# Fitting an antibody to a streptococcal GDSL-like lipase

The surface we are looking at is a stretch of strand edged by loops and short pieces of helix, where acidic and basic side chains mix with histidines and a few hydrophobic spots. It belongs to a GDSL-like lipase/acylhydrolase from Streptococcus, possibly just one domain of it, and an antibody Fv covers it with both chains.

The target: MEIRKHDRIVFFGDSITEWGCDKSNPDSLGHGYVSIVAADLLDRSPELELHFYNRGVGGDKVQDLLNRVGDCLSCQPDAVILMVGINYVWHLVGKDGFAS

The starting antibody: VH: QVQLVQSGAEVKKPGSSVKVSCKASGYTRPNLYIHWVRQAPGQGLEWIGYILISFGYTEYNQNFKDKATITADESTNTAYMELSSLRSEDTAFYFCARGKPALDYWGQGTTVTVSS VL: DIQLTQSPSSLSASVGDRVTMSCKSSQSLYDSTNKVSYLAWYQQKPGKAPKLLIYWADRLESGVPSRFSGSGSGTDFTLTISSLQPEDIATYYCHQNRYGNTFGGGTKLEIK

The two are predicted to dock like this:
């Protein structure tokens, strides 16, 4: 996984991704795996000045995520961490796209 | 080094349309966000919209939703902006720019003149 | 919709002066997770494309002279030129990209 300076990383997924998010605060990363991964990346590479965004929604399935891909892309991500159920995919924006 | 080169100046009659291009080079990553910005003569800057070239995903300023259509050709790394139903107030300089972390690389600008 | 109000609309100063100009946002631009405000400053000379000076309120873009600095957070932002040079004659725009994209109306800077 190649992360570059000023990369924007969006976590996209269901209730596991949304866990602990403050619905009134779009900046919230929550209290689950998203906050742990973001903290680890910042600790390893503080010079990259990475930015993180949580766009998890509880109850979402694959079709629901496809229908709201605009919520993810409006953050202008460089990378997306997609987690649905127990599976996740790290993906560079622009290689395969989310529509399929 | 990232470089954005825009198509040349256009002179158009009212009611017609124009398509301005913005070709990006020197960019090695697939995630390229290209913004379009308008500046009427003697006026300030006005954001039109952007496109993610690889996806064709667009966002627009609501004031331009019925005026501008932004498209892309990923194979040539080129963004396009089409302005429809041209009127004299569409006379302006049109810039493209890359949006990370802010608008850090700009095209040279394209003058569109709408005259009767 | 976010409004950015720049003041003054025009400004006249002498070479060597310290120059400040203001940009005020109708909503906070501060991101509490990423700990930046999404406010940028651009310099534009007549007939030229804008040039990025400052991003995230206070980060100096590569290649921009150190006499330029940005400050502020949330809603109130300032661009400062510590010692005005003749080549700094331009119009300066602020820009936000937290909620869509918005430009301020500009501050025109002239030499006395």
């Amino acid at each position: 996984m190649e992360i570059r300076k000023h990369d924007r990383i969006v976590f996209f997924g269901d209730s596991i991704t949304e866990w602990g998010c403050d619905k009134s605060n779009p900046d919230s990363l929550g209290h689950g795996y998203v906050s742990i991964v973001a903290a680890d990346l910042l600790d390893r590479s503080p010079e990259l000045e990475l930015h993180f965004y949580n766009r998890g929604v509880g109850g979402d399935k694959v079709q629901d995520l496809l229908n709201r891909v605009g919520d993810c892309l409006s953050c202008q991500p460089d990378a997306v961490i997609l987690m649905v159920g127990i599976n996740y995919v790290w993906h560079l924006v622009g290689k395969d796209g989310f529509a399929s | 080094q990232v470089q954005l080169v825009q198509s040349g100046a256009e002179v158009k009659k009212p009611g017609s349309s124009v398509k301005v291009s913005c070709k990006a080079s020197g960019y090695t990553r697939p995630n390229l966000y290209i913004h379009w910005v308008r500046q009427a003569p003697g006026q300030g800057l006005e954001w039109i919209g952007y496109i993610l070239i690889s996806f064709g995903y667009t966002e627009y300023n609501q004031n331009f939703k019925d005026k501008a259509t932004i498209t892309a050709d990923e194979s040539t790394n080129t963004a396009y902006m089409e302005l429809s139903s041209l009127r004299s107030e569409d006379t302006a300089f049109y810039f493209c720019a890359r949006g990370k972390p802010a608008l850090d690389y700009w095209g040279q600008g394209t003058t569109v003149t709408v005259s009767s | 919709d976010i409004q950015l109000t720049q003041s003054p609309s025009s400004l006249s100063a002498s070479v060597g002066d310290r120059v400040t100009m203001s940009c005020k946002s109708s909503q906070s631009l501060y991101d509490s997770t990423n700990k930046v405000s999404y406010l940028a400053w651009y310099q534009q000379k007549p007939g030229k494309a804008p040039k990025l000076l400052i991003y995230w309120a206070d980060r100096l873009e590569s290649g921009v002279p150190s006499r330029f600095s940005g400050s502020g957070s949330g809603t109130d932002f300032t661009l400062t030129i510590s010692s005005l040079q003749p080549e700094d004659i331009a119009t300066y725009y602020c820009h936000q990209n937290r909620y869509g994209n918005t430009f301020g109306g500009g501050t025109k800077l002239e030499i006395k």

Every structure and effect here is computed, by comparing predicted interfaces, and none is measured. Numbering runs sequentially along each chain. Antibody residues are marked heavy or light, and unmarked residues belong to the target.

## 1. Heavy 29, 52 and 55; light 56

We begin with phenylalanine in place of heavy Arg29, tyrosine in place of heavy Leu52, glutamine in place of heavy Phe55 and asparagine in place of light Trp56. The design ranks lower than the start.

Heavy Phe29 cannot keep arginine's salt bridge to Asp7, and light Asn56 only grazes His51, where tryptophan lay against His6, Glu49 and His51. These losses may outweigh the new backbone hydrogen bonds from heavy Tyr52 and Gln55.

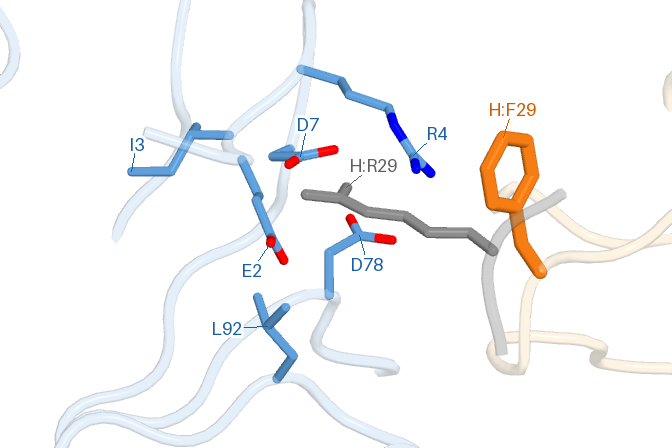
Phenylalanine in place of heavy Arg29 near Arg4 and Asp7, with the old side chain gray, the new one orange and the target's residues blue. These views use one predicted model apiece and draw its polar contacts as dashes; the text counts only contacts that most of the models share.

## 2. Heavy 55 and 99

Next come tyrosine in place of heavy Phe55 and phenylalanine in place of heavy Gly99. This pair is predicted to bind better and becomes the best design so far.

In CDR-H2, the ring trades Leu73 and Gly97 for Val93 and Gly94, and now hydrogen-bonds to His91 and the backbone of Gly94 and Lys95. In CDR-H3, glycine hardly reached Gln76, while phenylalanine rests against both Gln76 and Arg8. Either the added hydroxyl or the filled space could explain the gain.

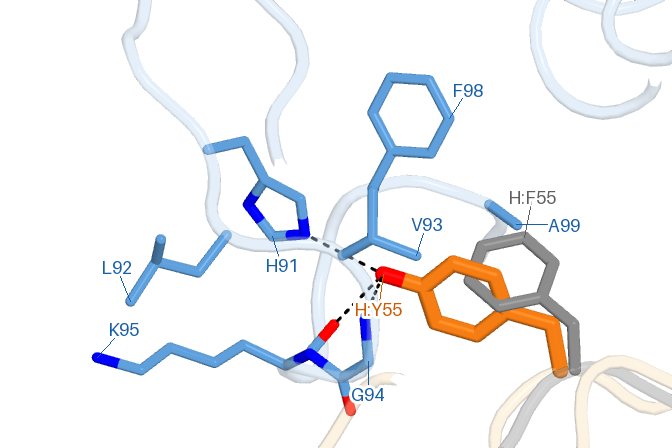
Tyrosine in place of heavy Phe55, with His91, Val93, Gly94 and Lys95.

## 3. Heavy 30 and 54; light 33 and 56

Now we try glutamate in place of heavy Pro30, histidine in place of heavy Ser54, valine in place of light Thr33 and leucine in place of light Trp56. Predicted affinity decreases.

Both heavy-chain replacements simply stay against Gly94. Light Val33 lacks the hydroxyl for threonine's bond to the Asp27 backbone, and light Leu56 keeps only His51 of tryptophan's three partners. Reduced coverage is a plausible cost.

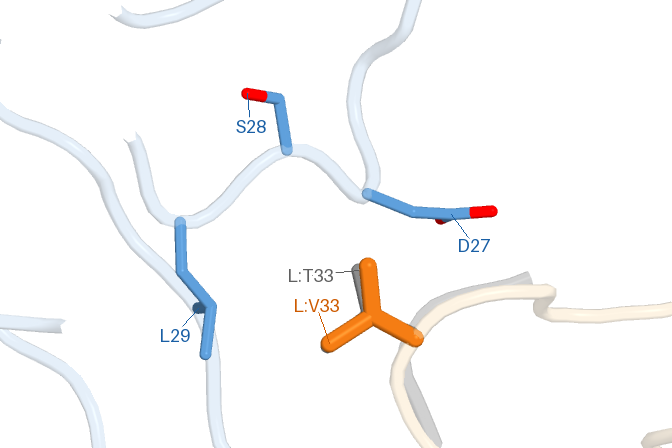
Valine in place of light Thr33, beside Asp27 and Leu29.

## 4. Heavy 55; light 34 and 55

With aspartate in place of heavy Tyr55, tryptophan in place of light Asn34 and threonine in place of light Tyr55, the design ranks far lower.

No reliable complex emerges, so we know only what is removed: heavy Tyr55's hydrogen bonds, light Asn34's bond to the Phe52 backbone, and the light framework tyrosine's contact with His6. Tryptophan may also be too bulky beside the strand.

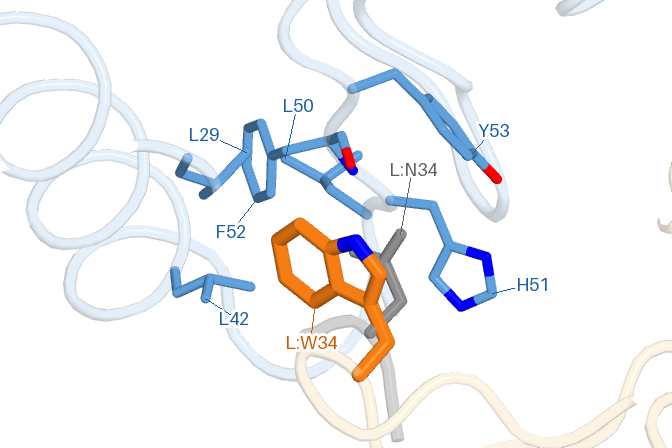
Tryptophan in place of light Asn34, laid onto the earlier pose near His51, Phe52 and Tyr53.

## 5. Heavy 30 and 100; light 31 and 33

This step puts serine in place of heavy Pro30, histidine in place of heavy Lys100, histidine in place of light Asp31 and alanine in place of light Thr33. It outperforms the best design so far in silico, and we carry all four forward.

Heavy Ser30 adds a hydrogen bond to the Val93 backbone. Heavy His100 swaps salt bridges for hydrogen bonds with Asp7 and Asp78. Light His31 removes a negative charge beside Asp27 and reaches Tyr53, while light Ala33 keeps only Leu29. Relieving that repulsion probably helps, though no mutation is isolated.

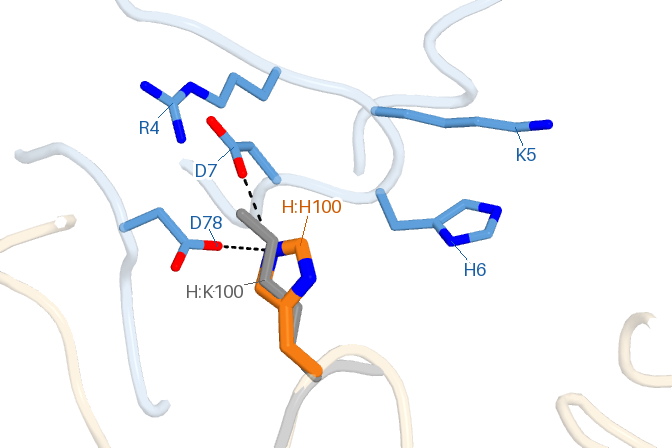
Histidine in place of heavy Lys100, with His6, Asp7 and Asp78.

## 6. Heavy 31 and 55; light 98

Take arginine in place of heavy Asn31, asparagine in place of heavy Tyr55 and aspartate in place of light Arg98. Together they are predicted to impair binding greatly.

Heavy Arg31 gains salt bridges to Asp7 and Asp78 but sits near the positive Arg4. Heavy Asn55 loses tyrosine's whole hydrogen-bond network, and light Asp98 turns attraction to Asp27 into repulsion. The new salt bridges apparently cannot compensate.

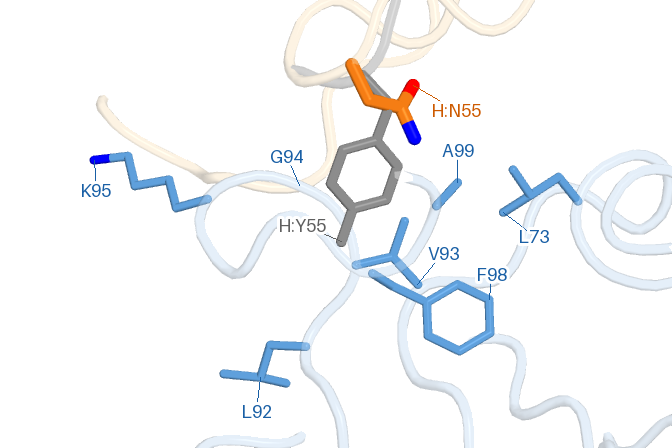
Asparagine in place of heavy Tyr55, with Leu73, Val93, Gly94 and Lys95.

## 7. Heavy 59 and 99; light 33 and 34

Here we have leucine in place of heavy Glu59, tyrosine in place of heavy Phe99, glycine in place of light Ala33 and arginine in place of light Asn34. Predicted affinity decreases sharply.

The complex is too uncertain to read new contacts. Previously, heavy Glu59 just brushed Ser74, heavy Phe99 met Arg8 and Gln76, and light Ala33 touched Leu29. As in step 4, a large residue displaces light Asn34 from beside His51 and Phe52, which is suggestive but no proof.

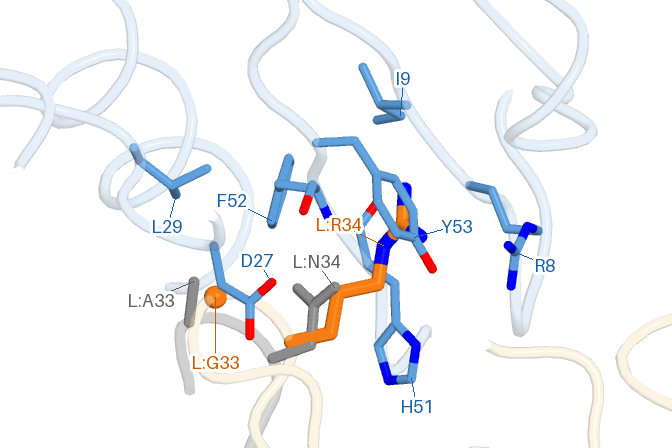
Arginine in place of light Asn34 and glycine in place of light Ala33, laid onto the earlier pose near Leu29, His51 and Phe52.

## 8. Heavy 33 and 99; light 36

The mutations are serine in place of heavy Tyr33, leucine in place of heavy Phe99 and leucine in place of light Val36. The result is predicted to bind far worse.

Heavy Ser33 hydrogen-bonds to Gln76 but gives up tyrosine's packing and its bond to the Pro77 backbone. Heavy Leu99 scarcely reaches Arg8 or Gln76. Since light Leu36 still touches His51, losing two rings around Gln76 is the likelier cause.

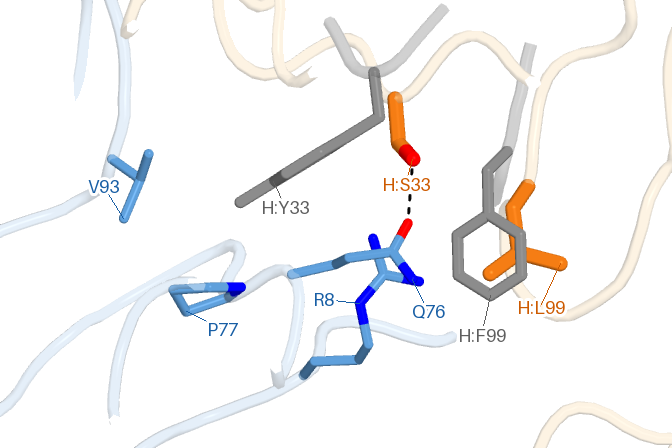
Serine in place of heavy Tyr33 and leucine in place of heavy Phe99, with Arg8, Gln76 and Pro77.

## 9. Heavy 29 and 100; light 31 and 35

We put tyrosine in place of heavy Arg29, lysine in place of heavy His100, serine in place of light His31 and glycine in place of light Lys35. This variant underperforms in silico.

Heavy Lys100 recovers its two salt bridges, while heavy Tyr29 loses the one to Asp7. Light Ser31 misses Tyr53, and neighbouring light Ser32 loses its bonds to Asn25 and Asp27, suggesting a looser CDR-L1. Light position 35 has no lasting contact either way.

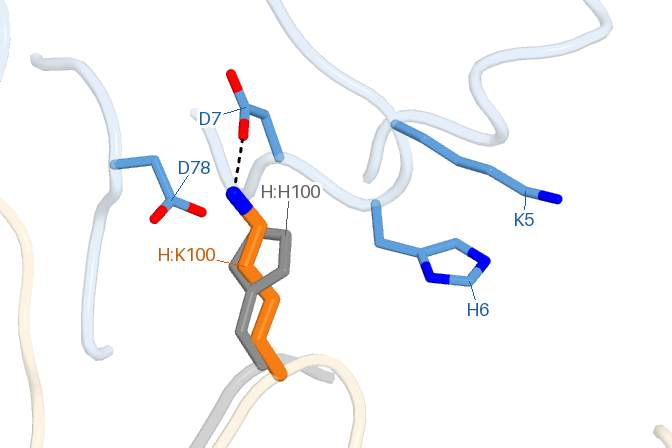
Lysine in place of heavy His100, with His6, Asp7 and Asp78.

## 10. Heavy 31; light 38 and 98

Consider arginine in place of heavy Asn31, isoleucine in place of light Tyr38 and tyrosine in place of light Arg98. The design ranks much lower.

The prediction settles on no dependable arrangement. Three polar anchors change at once: heavy Asn31 to Asp78, light Tyr38 to His51 and Tyr53, and light Arg98 to Asp27. We cannot divide the blame.

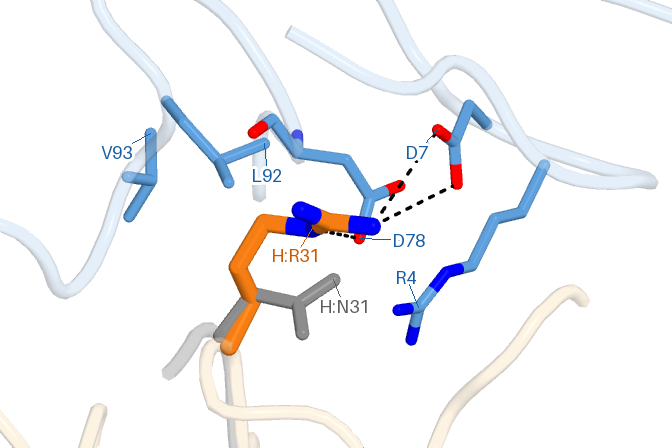
Arginine in place of heavy Asn31, with Arg4, Asp7, Asp78 and Val93.

## 11. Heavy 100; light 38

Aspartate in place of heavy His100, together with isoleucine in place of light Tyr38, is predicted to impair binding.

Histidine bonded to Asp7 and Asp78, whereas aspartate holds no stable contact, as we might expect of an acid facing two acids. Light Ile38 cannot make tyrosine's hydrogen bonds and only skims His51.

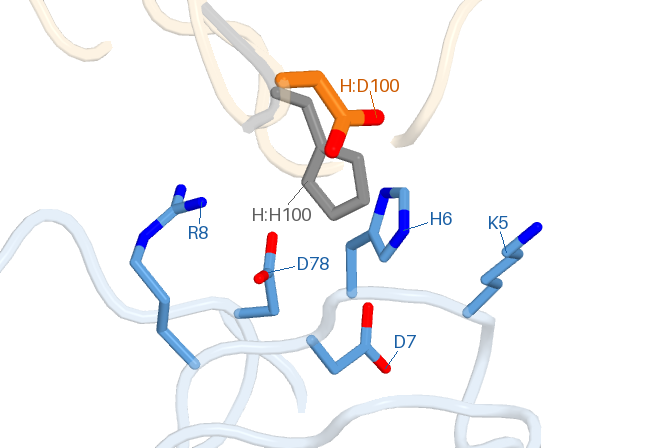
Aspartate in place of heavy His100, with His6, Asp7 and Asp78.

## 12. Heavy 30; light 31 and 33

Now we use proline in place of heavy Ser30, serine in place of light His31 and threonine in place of light Ala33. Predicted affinity decreases.

Light Thr33 regains its bond to the Asp27 backbone, but heavy Pro30 loses the bond to Val93. As in step 9, light Ser31 misses Tyr53 and light Ser32 lets go of Asn25 and Asp27. Histidine may therefore offer more than removal of a negative charge.

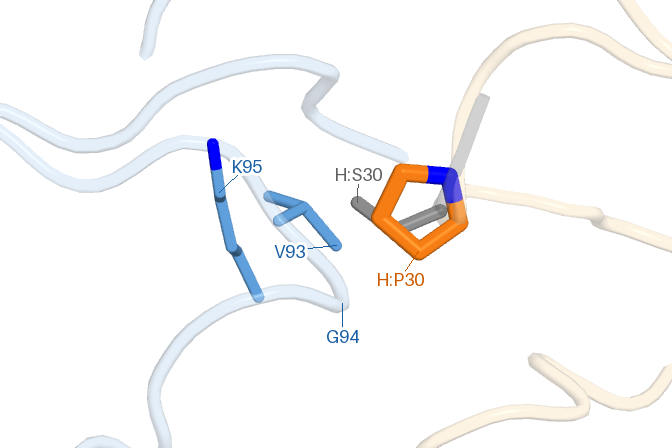
Proline in place of heavy Ser30, beside Val93, Gly94 and Lys95.

## 13. Heavy 29 and 101

With glycine in place of heavy Arg29 and aspartate in place of heavy Pro101, the ranking is essentially unchanged, so we keep the design from step 5.

Glycine gives up both the attraction to Asp7 and the like-charge contact with Arg4, which may roughly cancel. Heavy Asp101 adds a hydrogen bond to His6, which proline only rested against. The two mutations could also offset each other.

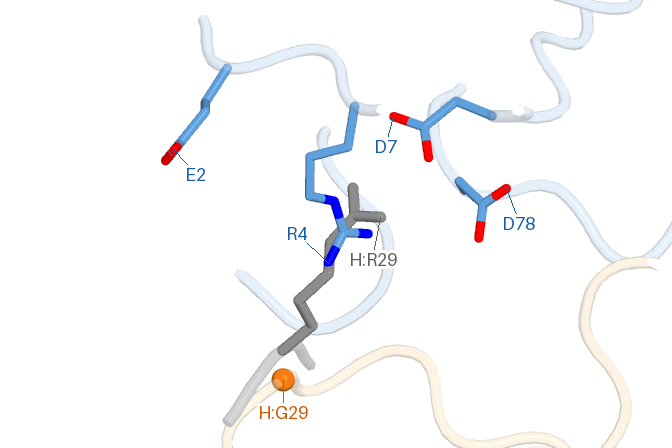
Glycine in place of heavy Arg29, with Arg4 and Asp7.

## 14. Heavy 50 and 101; light 98

This step combines phenylalanine in place of heavy Tyr50, aspartate in place of heavy Pro101 and lysine in place of light Arg98. It ranks higher and becomes the best design so far.

Heavy Phe50 stays against Gln76, and light Lys98 preserves the salt bridge to Asp27. Heavy Asp101 again bonds to His6 and heavy Glu59 settles against Ser74, but heavy His100 loses its hold on His6 and Asp7. These exchanges do not clearly explain the gain.

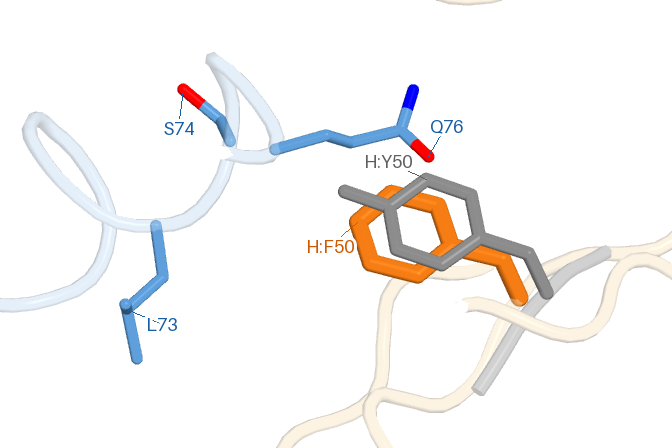
Phenylalanine in place of heavy Tyr50, with Leu73, Ser74 and Gln76.

## 15. Heavy 30; light 55

We try isoleucine in place of heavy Ser30 and asparagine in place of light Tyr55. The pair is predicted to bind worse.

Heavy Ile30 touches Lys95 but forfeits Gly94 and the Val93 backbone bond. Light Asn55 falls away from His6, and heavy Asp101 loses its bond there too, hinting that the tyrosine ring supports that arrangement.

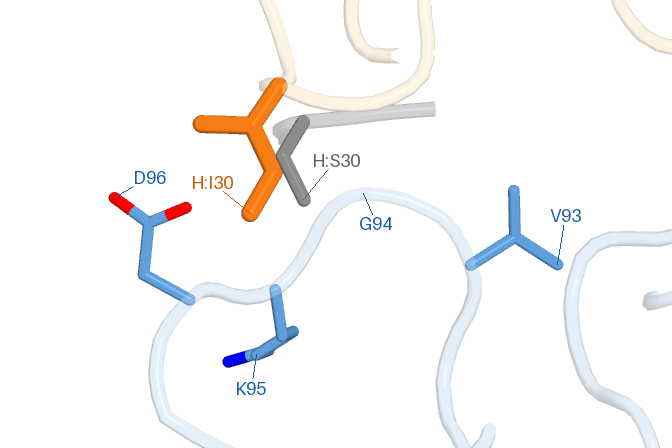
Isoleucine in place of heavy Ser30, beside Val93, Gly94 and Lys95.

## 16. Heavy 100; light 56

Given asparagine in place of heavy His100 and leucine in place of light Trp56, the design underperforms in silico.

Histidine was only brushing Lys5 and His6, and asparagine makes no persistent contact. Leucine keeps tryptophan's partners, His6 and His51, although light Val36 loses His51. The contacts explain little, but leucine's smaller surface may matter.

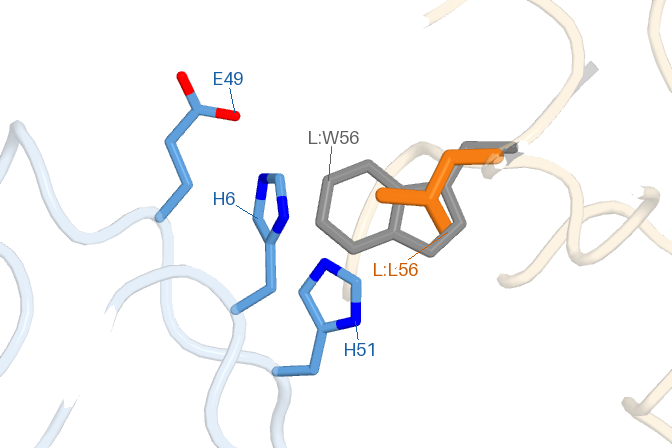
Leucine in place of light Trp56, with His6, Glu49 and His51.

## 17. Heavy 33; light 55

Here we put arginine in place of heavy Tyr33 and arginine in place of light Tyr55. Predicted affinity decreases steeply.

Heavy Arg33 gains a salt bridge to Asp78 and a bond to the Gln76 backbone, but abandons Pro77. Light Arg55 bonds to His6, while heavy Asp101 loses that residue entirely. Flexible charged side chains seem poor substitutes for these rings.

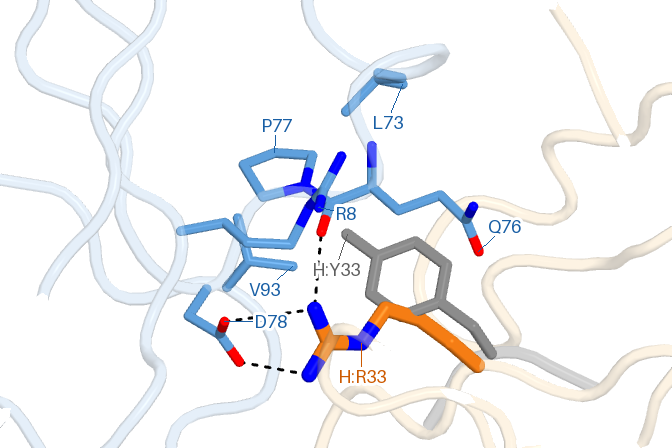
Arginine in place of heavy Tyr33, with Gln76, Pro77 and Asp78.

## What this target wants

The best design overall comes from step 14. It carries the mutations of steps 2, 5 and 14 and ranks far higher than the start, with a confidently predicted interface.

Its sequence: VH: QVQLVQSGAEVKKPGSSVKVSCKASGYTRSNLYIHWVRQAPGQGLEWIGFILISYGYTEYNQNFKDKATITADESTNTAYMELSSLRSEDTAFYFCARFHDALDYWGQGTTVTVSS VL: DIQLTQSPSSLSASVGDRVTMSCKSSQSLYHSANKVSYLAWYQQKPGKAPKLLIYWADRLESGVPSRFSGSGSGTDFTLTISSLQPEDIATYYCHQNKYGNTFGGGTKLEIK

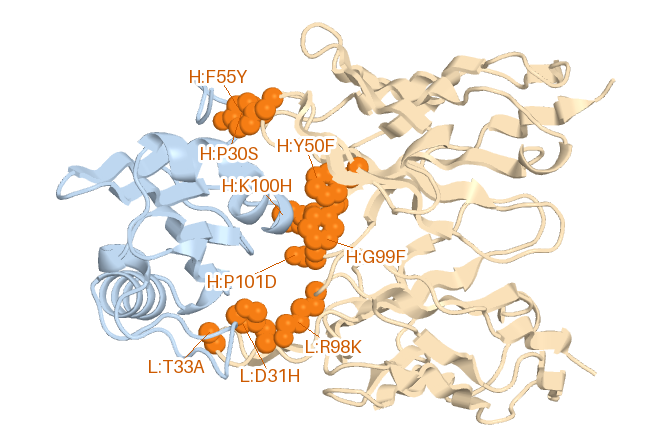
The final complex, with the target pale blue, the antibody pale orange and side chains that differ from the start as orange spheres.

Because mutations always came in groups, these preferences are inferences. On the heavy chain, the predictions favor aromatic rings around Gln76, with Tyr33 also holding Pro77 and Phe99 reaching Arg8. They favor heavy Tyr55 and Ser30 for hydrogen bonding along the stretch from His91 to Gly94, and neutral heavy Asn31 and His100 near the target's mixed charges.

On the light chain, they favor His31 and a positive residue at 98 beside Asp27, compact Asn34 against the Phe52 backbone, and Tyr38 bonding to His51 and Tyr53. Around His6, they favor the rings of light Tyr55 and Trp56, with heavy Asp101 accommodated alongside.

The predictions argue against acids facing Asp27 or the Asp7 and Asp78 pair, bulk at light 34, and shrinking the interface's aromatic side chains or trading them for arginine, even when that adds a salt bridge.